Nanobody designs against a DUF503 domain-containing protein

The target, a DUF503 domain-containing protein from Chloroflexota: MVLGLLRIRLRFVAHSRKEKRALVKSVVERLRHRYNAAVSEAGDLDALDLTTIAIACLSSESAHADAQLQEIAGAVEGWRLDAEVIDIETELISV

The starting nanobody, numbered sequentially along its chain: DVQLQASGGGSVQAGGSLRLSCVASQNVSNFLLLGWYRQVPGSQRERVALIVDEYLFYAGSVEGRFTISRDNAKNSIYLQMNNLKPEDSAVYYCRAVGDGSYWGQGTQVTVSS

Here is the predicted structure of the unmutated complex.
């Protein structure tokens, strides 16, 4: 079993903290349901135009885990959220 | 910035117990991953135990003997180590992963025969 960790920093436009929270919540909930992953907002909490999302998912093997993390990162970028992926960090952990 | 402070290491005879503590500078509920790793000189750090969201993971060599836990009120994570063996001797590092990956300074555990 391999645990895939992914941290994604997004830059986006939000005109209020309420608008930011709604956008982040939408991203987090979509990731949890689509990928059956543990997901949280992990940083940039006080910034209006930035968020850091942390994702953890399980896979049976390292090649699949890495491919899934790349798919998740690409999906977030491809969603029409008016958001830009500005940083990606990944790690694989044998579990 | 996040700081982690590990403590509780020491010397113990085989079969003994130790409890490691790691205090975080912010609430431990803010992290997606909390864990303990260990390192013997000349080797890479190896995973010992993790908390990821609601799930716990243990290295096979420690399963049933070690227990990871957290106390959100004290901003702390713990590693209860029972039935210690000489091969458990290492420097133990706590880790937290949120907006970045953060490590404690390490605490030495030495188990004698």
């Amino acid at each position: 079993m391999v645990l895939g960790l992914l941290r994604i920093r997004l830059r986006f436009v939000a005109h209020s903290r309420k608008e930011k929270r709604a956008l982040v919540k939408s991203v987090v909930e979509r990731l949890r349901h689509r990928y059956n992953a543990a997901v949280s907002e992990a940083g940039d909490l006080d910034a209006l135009d930035l968020t850091t999302i942390a994702i953890a998912c399980l896979s049976s093997e390292s090649a699949h885990a890495d491919a899934q993390l790349q798919e998740i990162a690409g999906a977030v970028e491809g969603w029409r959220l008016d958001a830009e992926v500005i940083d990606i960090e990944t790690e694989l952990i044998s579990v | 910035d996040v700081q982690l402070q590990a403590s509780g290491g020491g010397s113990v005879q085989a079969g003994g117990s130790l409890r490691l503590s790691c205090v975080a500078s912010q609430n431990v509920s803010n992290f997606l991953l909390l864990g303990w790793y260990r390192q013997v000189p000349g080797s890479q750090r190896e995973r010992v135990a993790l908390i990821v969201d609601e799930y716990l993971f243990y290295a096979g060599s420690v399963e049933g003997r070690f227990t990871i836990s957290r106390d959100n009120a004290k901003n702390s994570i713990y590693l209860q180590m029972n039935n210690l063996k000489p091969e458990d001797s290492a420097v133990y590092y706590c880790r937290a992963v949120g907006d970045g990956s953060y490590w404690g300074q390490g605490t030495q555990v030495t188990v004698s025969s």

All structures and binding effects described here are computed predictions, and none is a measurement.

What happens with alanine in place of the binder's Leu32 and serine in place of Gly98? Leu32, in CDR1, rests on the target's Ala38, Ala54, Ile55 and Ala56, while Gly98, in CDR3, grazes its Arg7, Ala42 and Ala54.

Result: Predicted affinity is far lower, and the model finds no reliable pose. Alanine may be too short to cover that nonpolar patch, though serine could share the blame. The starting sequence remains the working design.

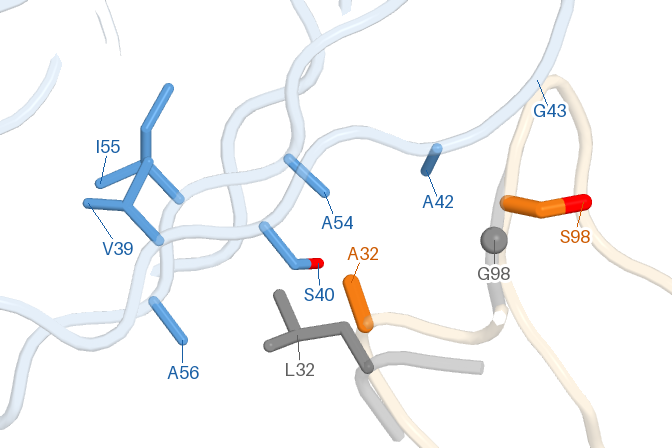
Replacements at 32 and 98 near the target's Ala42, Ala54, Ile55 and Ala56, with old side chains gray, new ones orange and target residues blue. Only one of the repeated predictions is pictured each time, with dashes for its possible hydrogen bonds; the text follows the consensus of the predictions, so the two can differ.

How does the binder fare with histidine in place of Phe57 and phenylalanine in place of Gly98? Phe57, in CDR2, lies against the target's Leu58 and Val95, and Gly98 makes only glancing contact.

Result: The predicted gain is large, and this becomes the working design. The pose shifts, bringing His57 to the target's Met1 and Phe98 onto its Ala42. The binder's Leu33 moves from the target's Leu5 to Leu3 and Val95. The new ring may help by burying nonpolar surface, but neither replacement is tested alone.

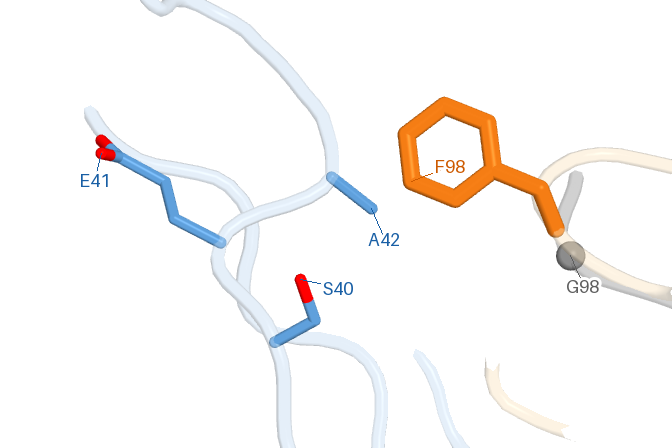
Phenylalanine at 98 by the target's Ser40, Glu41 and Ala42, with the old binder laid onto the new pose.

What about isoleucine in place of Leu33, alanine in place of Phe98 and tryptophan in place of Asp99? Leu33 touches the target's Leu3 and Val95, Phe98 covers its Ala42, and the backbone of Asp99 hydrogen-bonds to its Arg7.

Result: Together they are predicted to diminish binding sharply. Ile33 keeps the same partners and Trp99 reaches the target's Leu5 and Arg7, but the pose moves. The Ala42 contact goes, and the binder's Leu32 leaves the target's Ala38 and Val39, which probably outweighs the new packing.

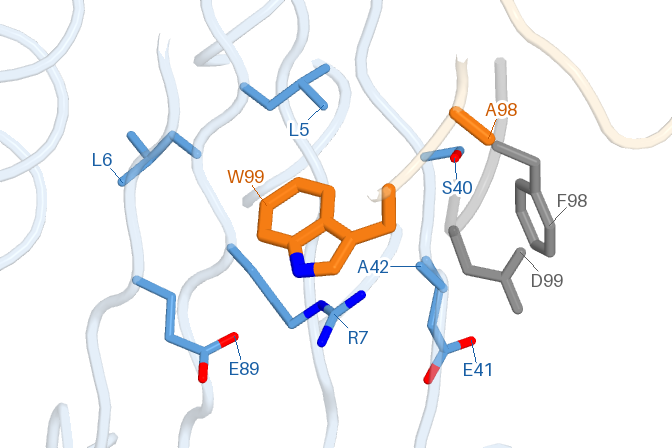
Tryptophan at 99 and alanine at 98 near the target's Leu5, Arg7 and Ala42.

What comes of tryptophan in place of Val97 and glutamate in place of Gly100? Within CDR3, Val97 meets the target's Leu3, and Gly100 brushes its Arg7.

Result: This design is much less likely to bind, by the model, which cannot place it with confidence. One possibility is that tryptophan crowds the loop beside the binder's bulky Phe98.

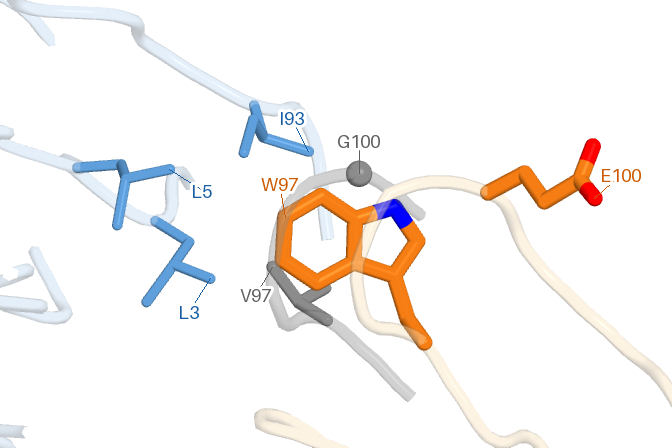
Replacements at 97 and 100, with the target's Leu3, Leu5 and Ile93.

Suppose the binder has phenylalanine in place of Leu32, leucine in place of Asp53 and tyrosine in place of Phe98? Leu32 covers the target's Ala38, Val39, Ala54 and Ala56; Asp53, in CDR2, touches its Ala37 and Ala38; and Phe98 sits on its Ala42.

Result: A large predicted loss follows. In a shifted pose, Leu53 takes over Leu32's patch, Phe32 moves toward the target's Leu5 and Arg7, and Tyr98 only skims Arg7. The larger residue at 32 may fit poorly, and a new salt bridge from the binder's Glu54 to the target's Arg32 does not compensate.

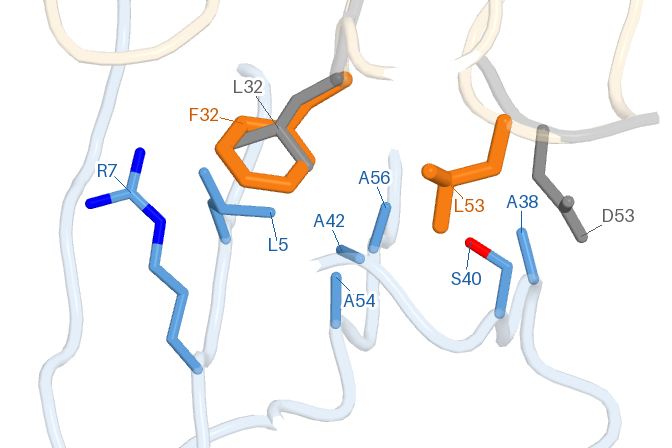
Phenylalanine at 32 and leucine at 53 near the target's Leu5, Arg7, Ala38 and Ala54, with the old binder laid onto the new pose.

How does the model judge phenylalanine in place of Tyr55, tyrosine in place of Phe98 and asparagine in place of Gly100? Tyr55, in CDR2, leans on the target's Leu58, Phe98 on its Ala42, and Gly100 lightly on its Arg7.

Result: Predicted affinity is much lower. Both rings keep their partners, and Tyr98 adds a hydrogen bond to the backbone of the target's Glu41, while Asn100 makes no lasting contact. These small differences do not explain the loss.

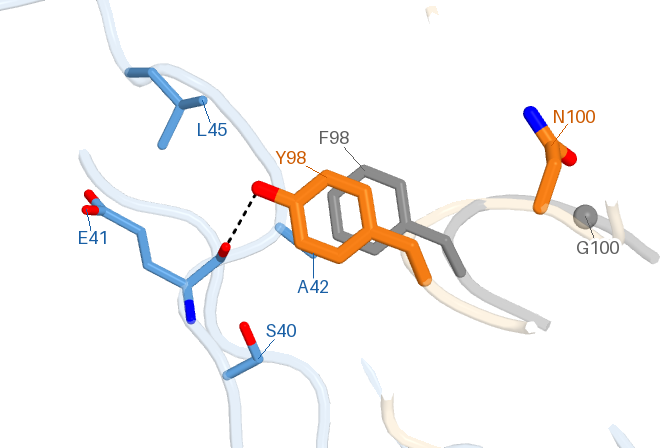
Tyrosine at 98 and asparagine at 100, with the target's Ser40, Glu41 and Ala42.

What follows from threonine in place of Val97 and arginine in place of Phe98? The old residues make nonpolar contacts with the target's Leu3 and Ala42, respectively.

Result: The pair is predicted to diminish binding greatly, and no dependable pose emerges. A hydroxyl and a charge plausibly suit these greasy partners poorly, since polar groups must shed water to be buried.

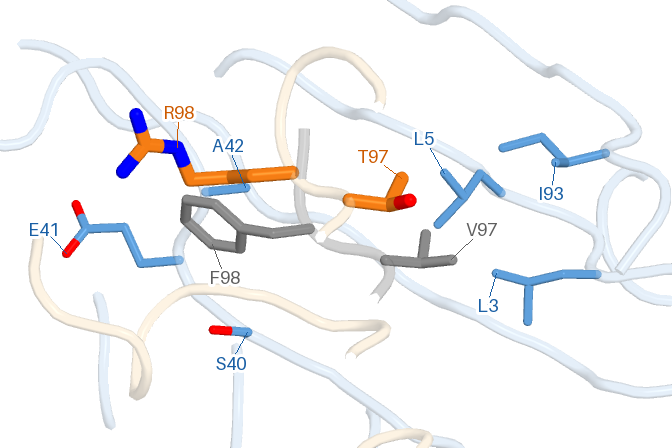
Arginine at 98 and threonine at 97, with the target's Leu3, Leu5 and Ala42.

What is the effect of glycine in place of both Asn30 and Phe98? Asn30, in CDR1, just reaches the target's Ser40, while Phe98 packs against its Ala42.

Result: The predicted loss is large. Gly30 still grazes Ser40, but Gly98 only brushes the target's Leu5 and Arg7, and the binder's Asp53 leaves the target's Ala37. Removing the ring without adding packing elsewhere is a likely cost.

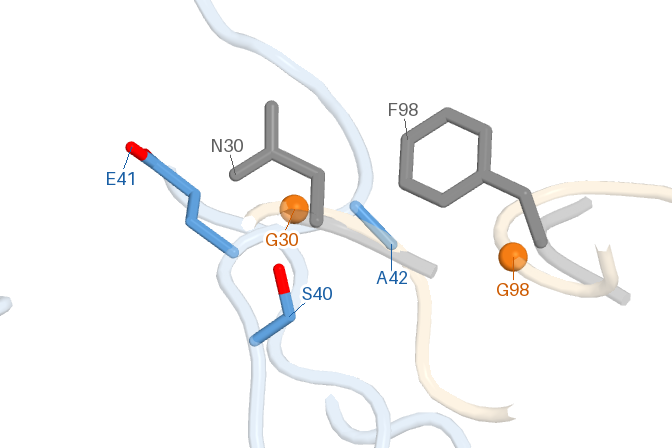
Glycines at 98 and 30, with the target's Ser40, Glu41 and Ala42.

What about isoleucine in place of Val28, phenylalanine in place of His57 and glycine in place of Phe98? Val28, in CDR1, has no steady partner, His57 touches the target's Met1, and Phe98 its Ala42.

Result: Predicted affinity is lower. This is the starting sequence plus Ile28, which also finds no partner. The original contacts return, with Phe57 on the target's Leu58 and Val95, so the loss probably reflects undoing the earlier gain.

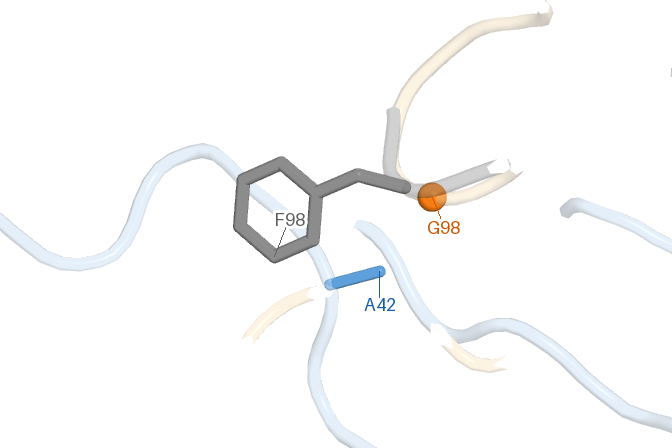
Glycine at 98 by the target's Ala42, with the old binder laid onto the new pose.

And phenylalanine in place of His57, isoleucine in place of Val97 and glycine in place of Phe98? The outgoing residues contact the target's Met1, Leu3 and Ala42, in that order.

Result: By the model, this design is far less likely to bind. The pose again resembles the start, and Ile97 lies on the target's Arg7, as the original valine did. Slightly more bulk at 97 apparently cannot make up for the two reversions.

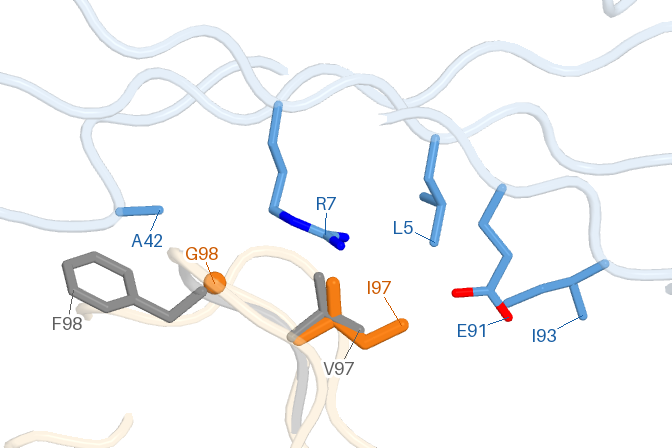
Glycine at 98 and isoleucine at 97 near the target's Leu5, Arg7 and Ala42, with the old binder laid onto the new pose.

What do serine in place of Asp53 and alanine in place of Phe98 do? Asp53 lies against the target's Ala37 and Ala38, and Phe98 against its Ala42.

Result: They bring a predicted loss. Ser53 keeps both partners, whereas Ala98 gives up Ala42 and merely grazes the target's Arg7. The missing ring is the likelier cause.

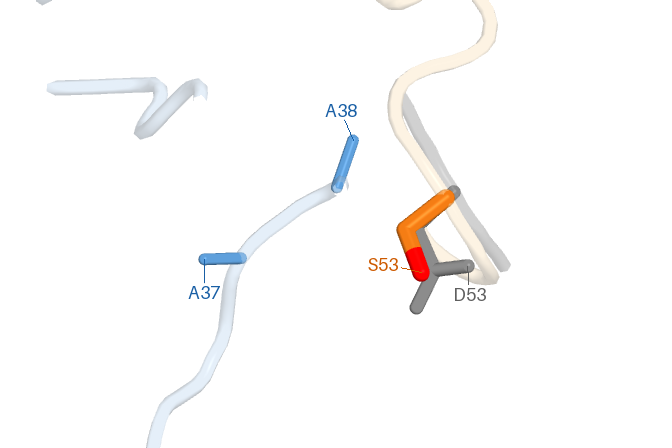
Serine at 53 beside the target's Ala37 and Ala38.

How do tryptophan in place of Val97, glycine in place of Phe98 and glutamate in place of Gly100 work together? Val97 touches the target's Leu3, Phe98 covers its Ala42, and Gly100 skims its Arg7.

Result: The combination is predicted to boost binding and becomes the working design. The pose shifts, Trp97 spreads over the target's Leu5, Leu6 and Ala54, and Glu100 forms a salt bridge with its Arg7. The earlier design with Trp97 and Glu100 differs only in keeping Phe98, so glycine is what makes this pair workable, probably by leaving room for the broad tryptophan ring.

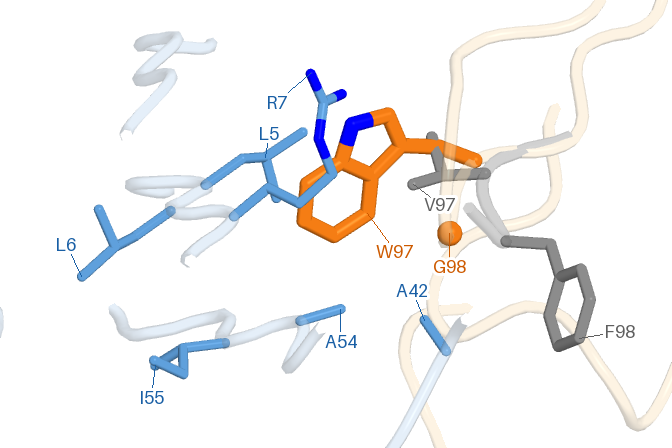
Tryptophan at 97 and glycine at 98 near the target's Leu5, Leu6 and Ala54, with the old binder laid onto the new pose.

What happens with tryptophan in place of Asp53 and methionine in place of Trp97? Asp53 touches the target's Ala38, and Trp97 its Leu5, Leu6 and Ala54.

Result: Predicted affinity is far lower. The binder shifts as Trp53 occupies the target's Ala38, Ile55 and Ala56, all of which the binder's Leu32 loses. Met97 meets the target's Ile93 instead. The new ring seems to displace useful packing while the old ring's patch is given up.

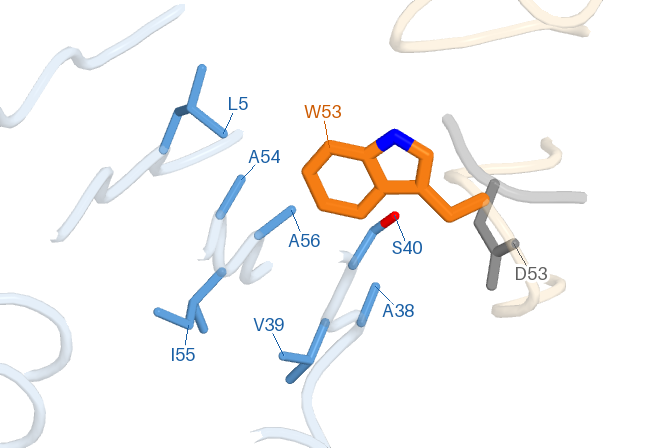
Tryptophan at 53 against the target's Ala38, Val39, Ile55 and Ala56.

What about threonine in place of both Leu33 and Arg95? Leu33 rests on the target's Leu5, and Arg95, in CDR3, forms a salt bridge with its Glu91.

Result: The model gives a large predicted loss and no trustworthy pose. Threonine is short, polar and uncharged, so it probably replaces neither the nonpolar contact nor the charge pair.

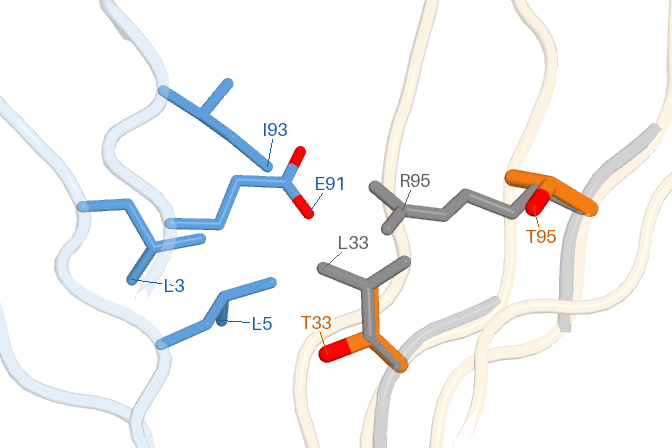
Threonines at 33 and 95 near the target's Leu5 and Glu91, with the variant laid onto the earlier design's pose.

What comes of proline in place of His57 and aspartate in place of Glu100? His57 now lies on the target's Leu58 and Val95, and Glu100 pairs with its Arg7.

Result: Predicted affinity is higher, and both replacements enter the working design. Pro57 has no steady partner, and the shorter Asp100 only grazes Arg7. However, the binder's Tyr55 gains a hydrogen bond to the backbone of the target's Asn36 and packs against its Ala37 and Ala38. Proline may shape CDR2 so as to seat that tyrosine, although its effect is not isolated.

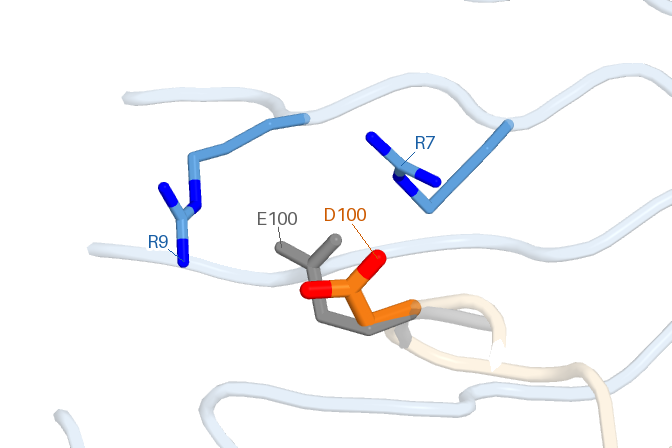
Aspartate at 100 near the target's Arg7 and Arg9.

How does the binder fare with isoleucine in place of Leu50 and arginine in place of Tyr55? Leu50, in CDR2, touches the target's Ile93. Tyr55 hydrogen-bonds to the target's backbone at Asn36 and Leu58, and packs against Ala37, Ala38, Cys57 and Leu58.

Result: These replacements are predicted to diminish binding. Ile50 only brushes the target's Leu3 and Val95, while Arg55 loses the tyrosine's contacts and sits by the target's Arg32, where like charges probably repel.

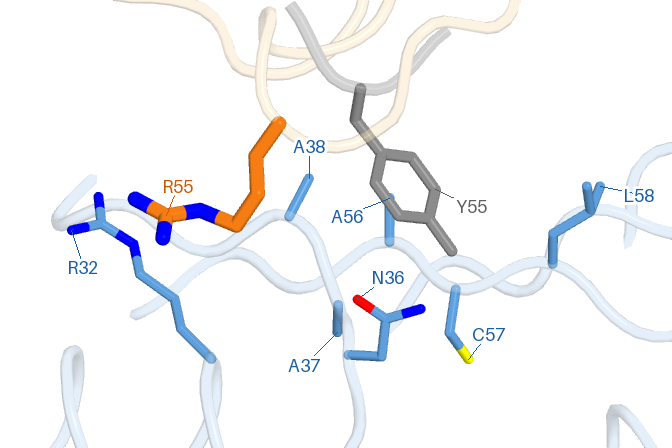
Arginine at 55, with the target's Arg32, Asn36, Ala38 and Leu58.

What follows from tyrosine in place of Leu33 and phenylalanine in place of Tyr55? Leu33 contacts the target's Leu5, and Tyr55 is nestled between its Asn36 and Leu58.

Result: The design is much less likely to bind, by the model, and its pose is uncertain. Phenylalanine lacks the hydrogen-bonding hydroxyl, and tyrosine may be too large at 33. Either could be responsible.

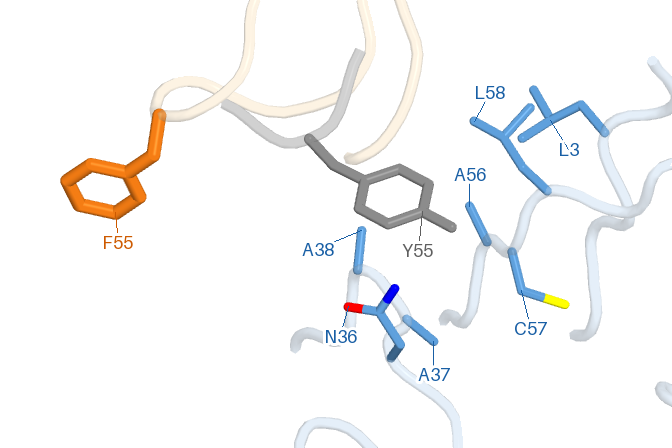
Phenylalanine at 55 near the target's Asn36, Ala38 and Leu58, with the variant laid onto the earlier design's pose.

What is the effect of glycine in place of Leu50 and tyrosine in place of Asp99? Leu50 meets the target's Ile93, and the backbone of Asp99 bonds to its Arg7.

Result: There is a large predicted loss. Tyr99 keeps the backbone bond and adds packing on the target's Ala42, Gly43 and Thr52. But Gly50 has no steady contact, and the binder's Tyr55 leaves the target's Asn36, Ala37 and Ala38, suggesting that Leu50 helps brace CDR2.

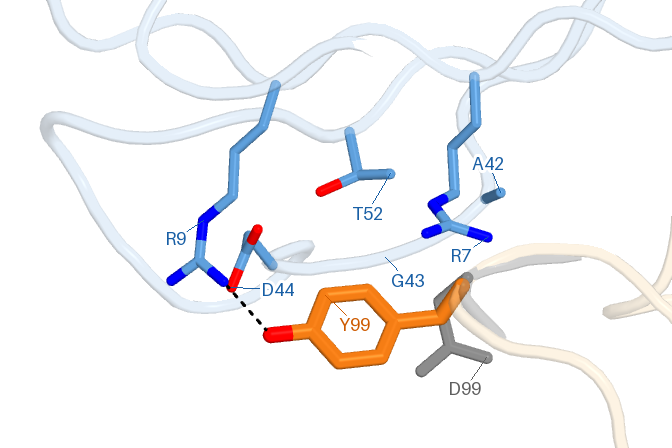
Tyrosine at 99 beside the target's Arg7, Ala42, Gly43 and Thr52.

And methionine in place of Leu50 with threonine in place of Asp100? Leu50 packs against the target's Ile93, and Asp100 lightly touches its Arg7.

Result: Predicted affinity is lower. Both new residues keep those contacts, but the binder's Arg47 leaves the target's Ile93, and its Tyr55 loses the target's Asn36 and Ala37. A disturbed CDR2 or the missing negative charge near Arg7 could account for it.

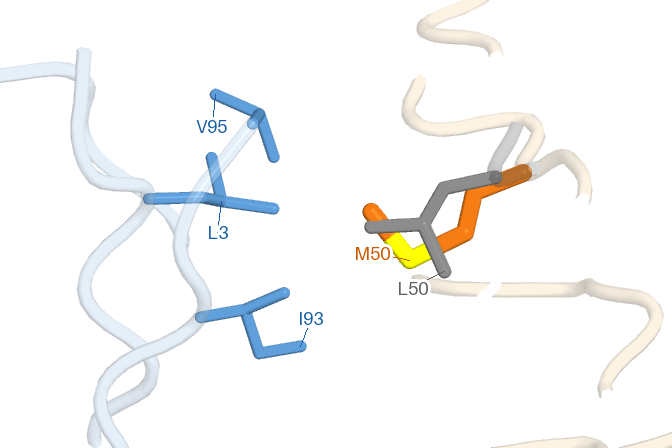
Methionine at 50 near the target's Leu3, Ile93 and Val95.

The best design overall has proline in place of Phe57, tryptophan in place of Val97 and aspartate in place of Gly100. Its modelled interface is confident, and its predicted affinity is far higher than that of the start.

Final sequence: DVQLQASGGGSVQAGGSLRLSCVASQNVSNFLLLGWYRQVPGSQRERVALIVDEYLPYAGSVEGRFTISRDNAKNSIYLQMNNLKPEDSAVYYCRAWGDDSYWGQGTQVTVSS

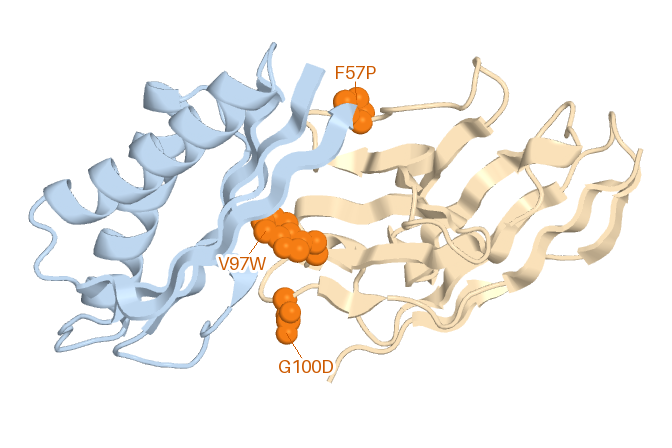
The whole final complex, with the target pale blue, the binder pale orange and side chains that differ from the start as orange spheres.

What does this target want from a binder? The predictions favor nonpolar cover for its strands: Leu32 on the target's Ala38, Ala54 and Ile55, Leu33 on its Leu5, Leu50 on its Ile93, Leu56 on its Leu58, and Trp97 on its Leu5, Leu6 and Ala54, with glycine at binder position 98. They also favor Tyr55, which combines ring packing with hydrogen bonds to the target's backbone at Asn36 and Leu58, with proline nearby at 57.

Polar contacts complete the modelled interface. The binder's Arg95 pairs with the target's Glu91, its framework Arg47 bonds to the backbone of the target's Ser94, and the backbone of its Asp99 bonds to the target's Arg7. An acidic residue at binder position 100 appears suitable even without a salt bridge.

The predictions disfavor large rings at both 97 and 98, bulk at 53 that competes with Leu32, a positive charge at 55, and replacing the leucines at 32, 33 and 50. Because replacements come in groups, most of these preferences are inferences about combinations.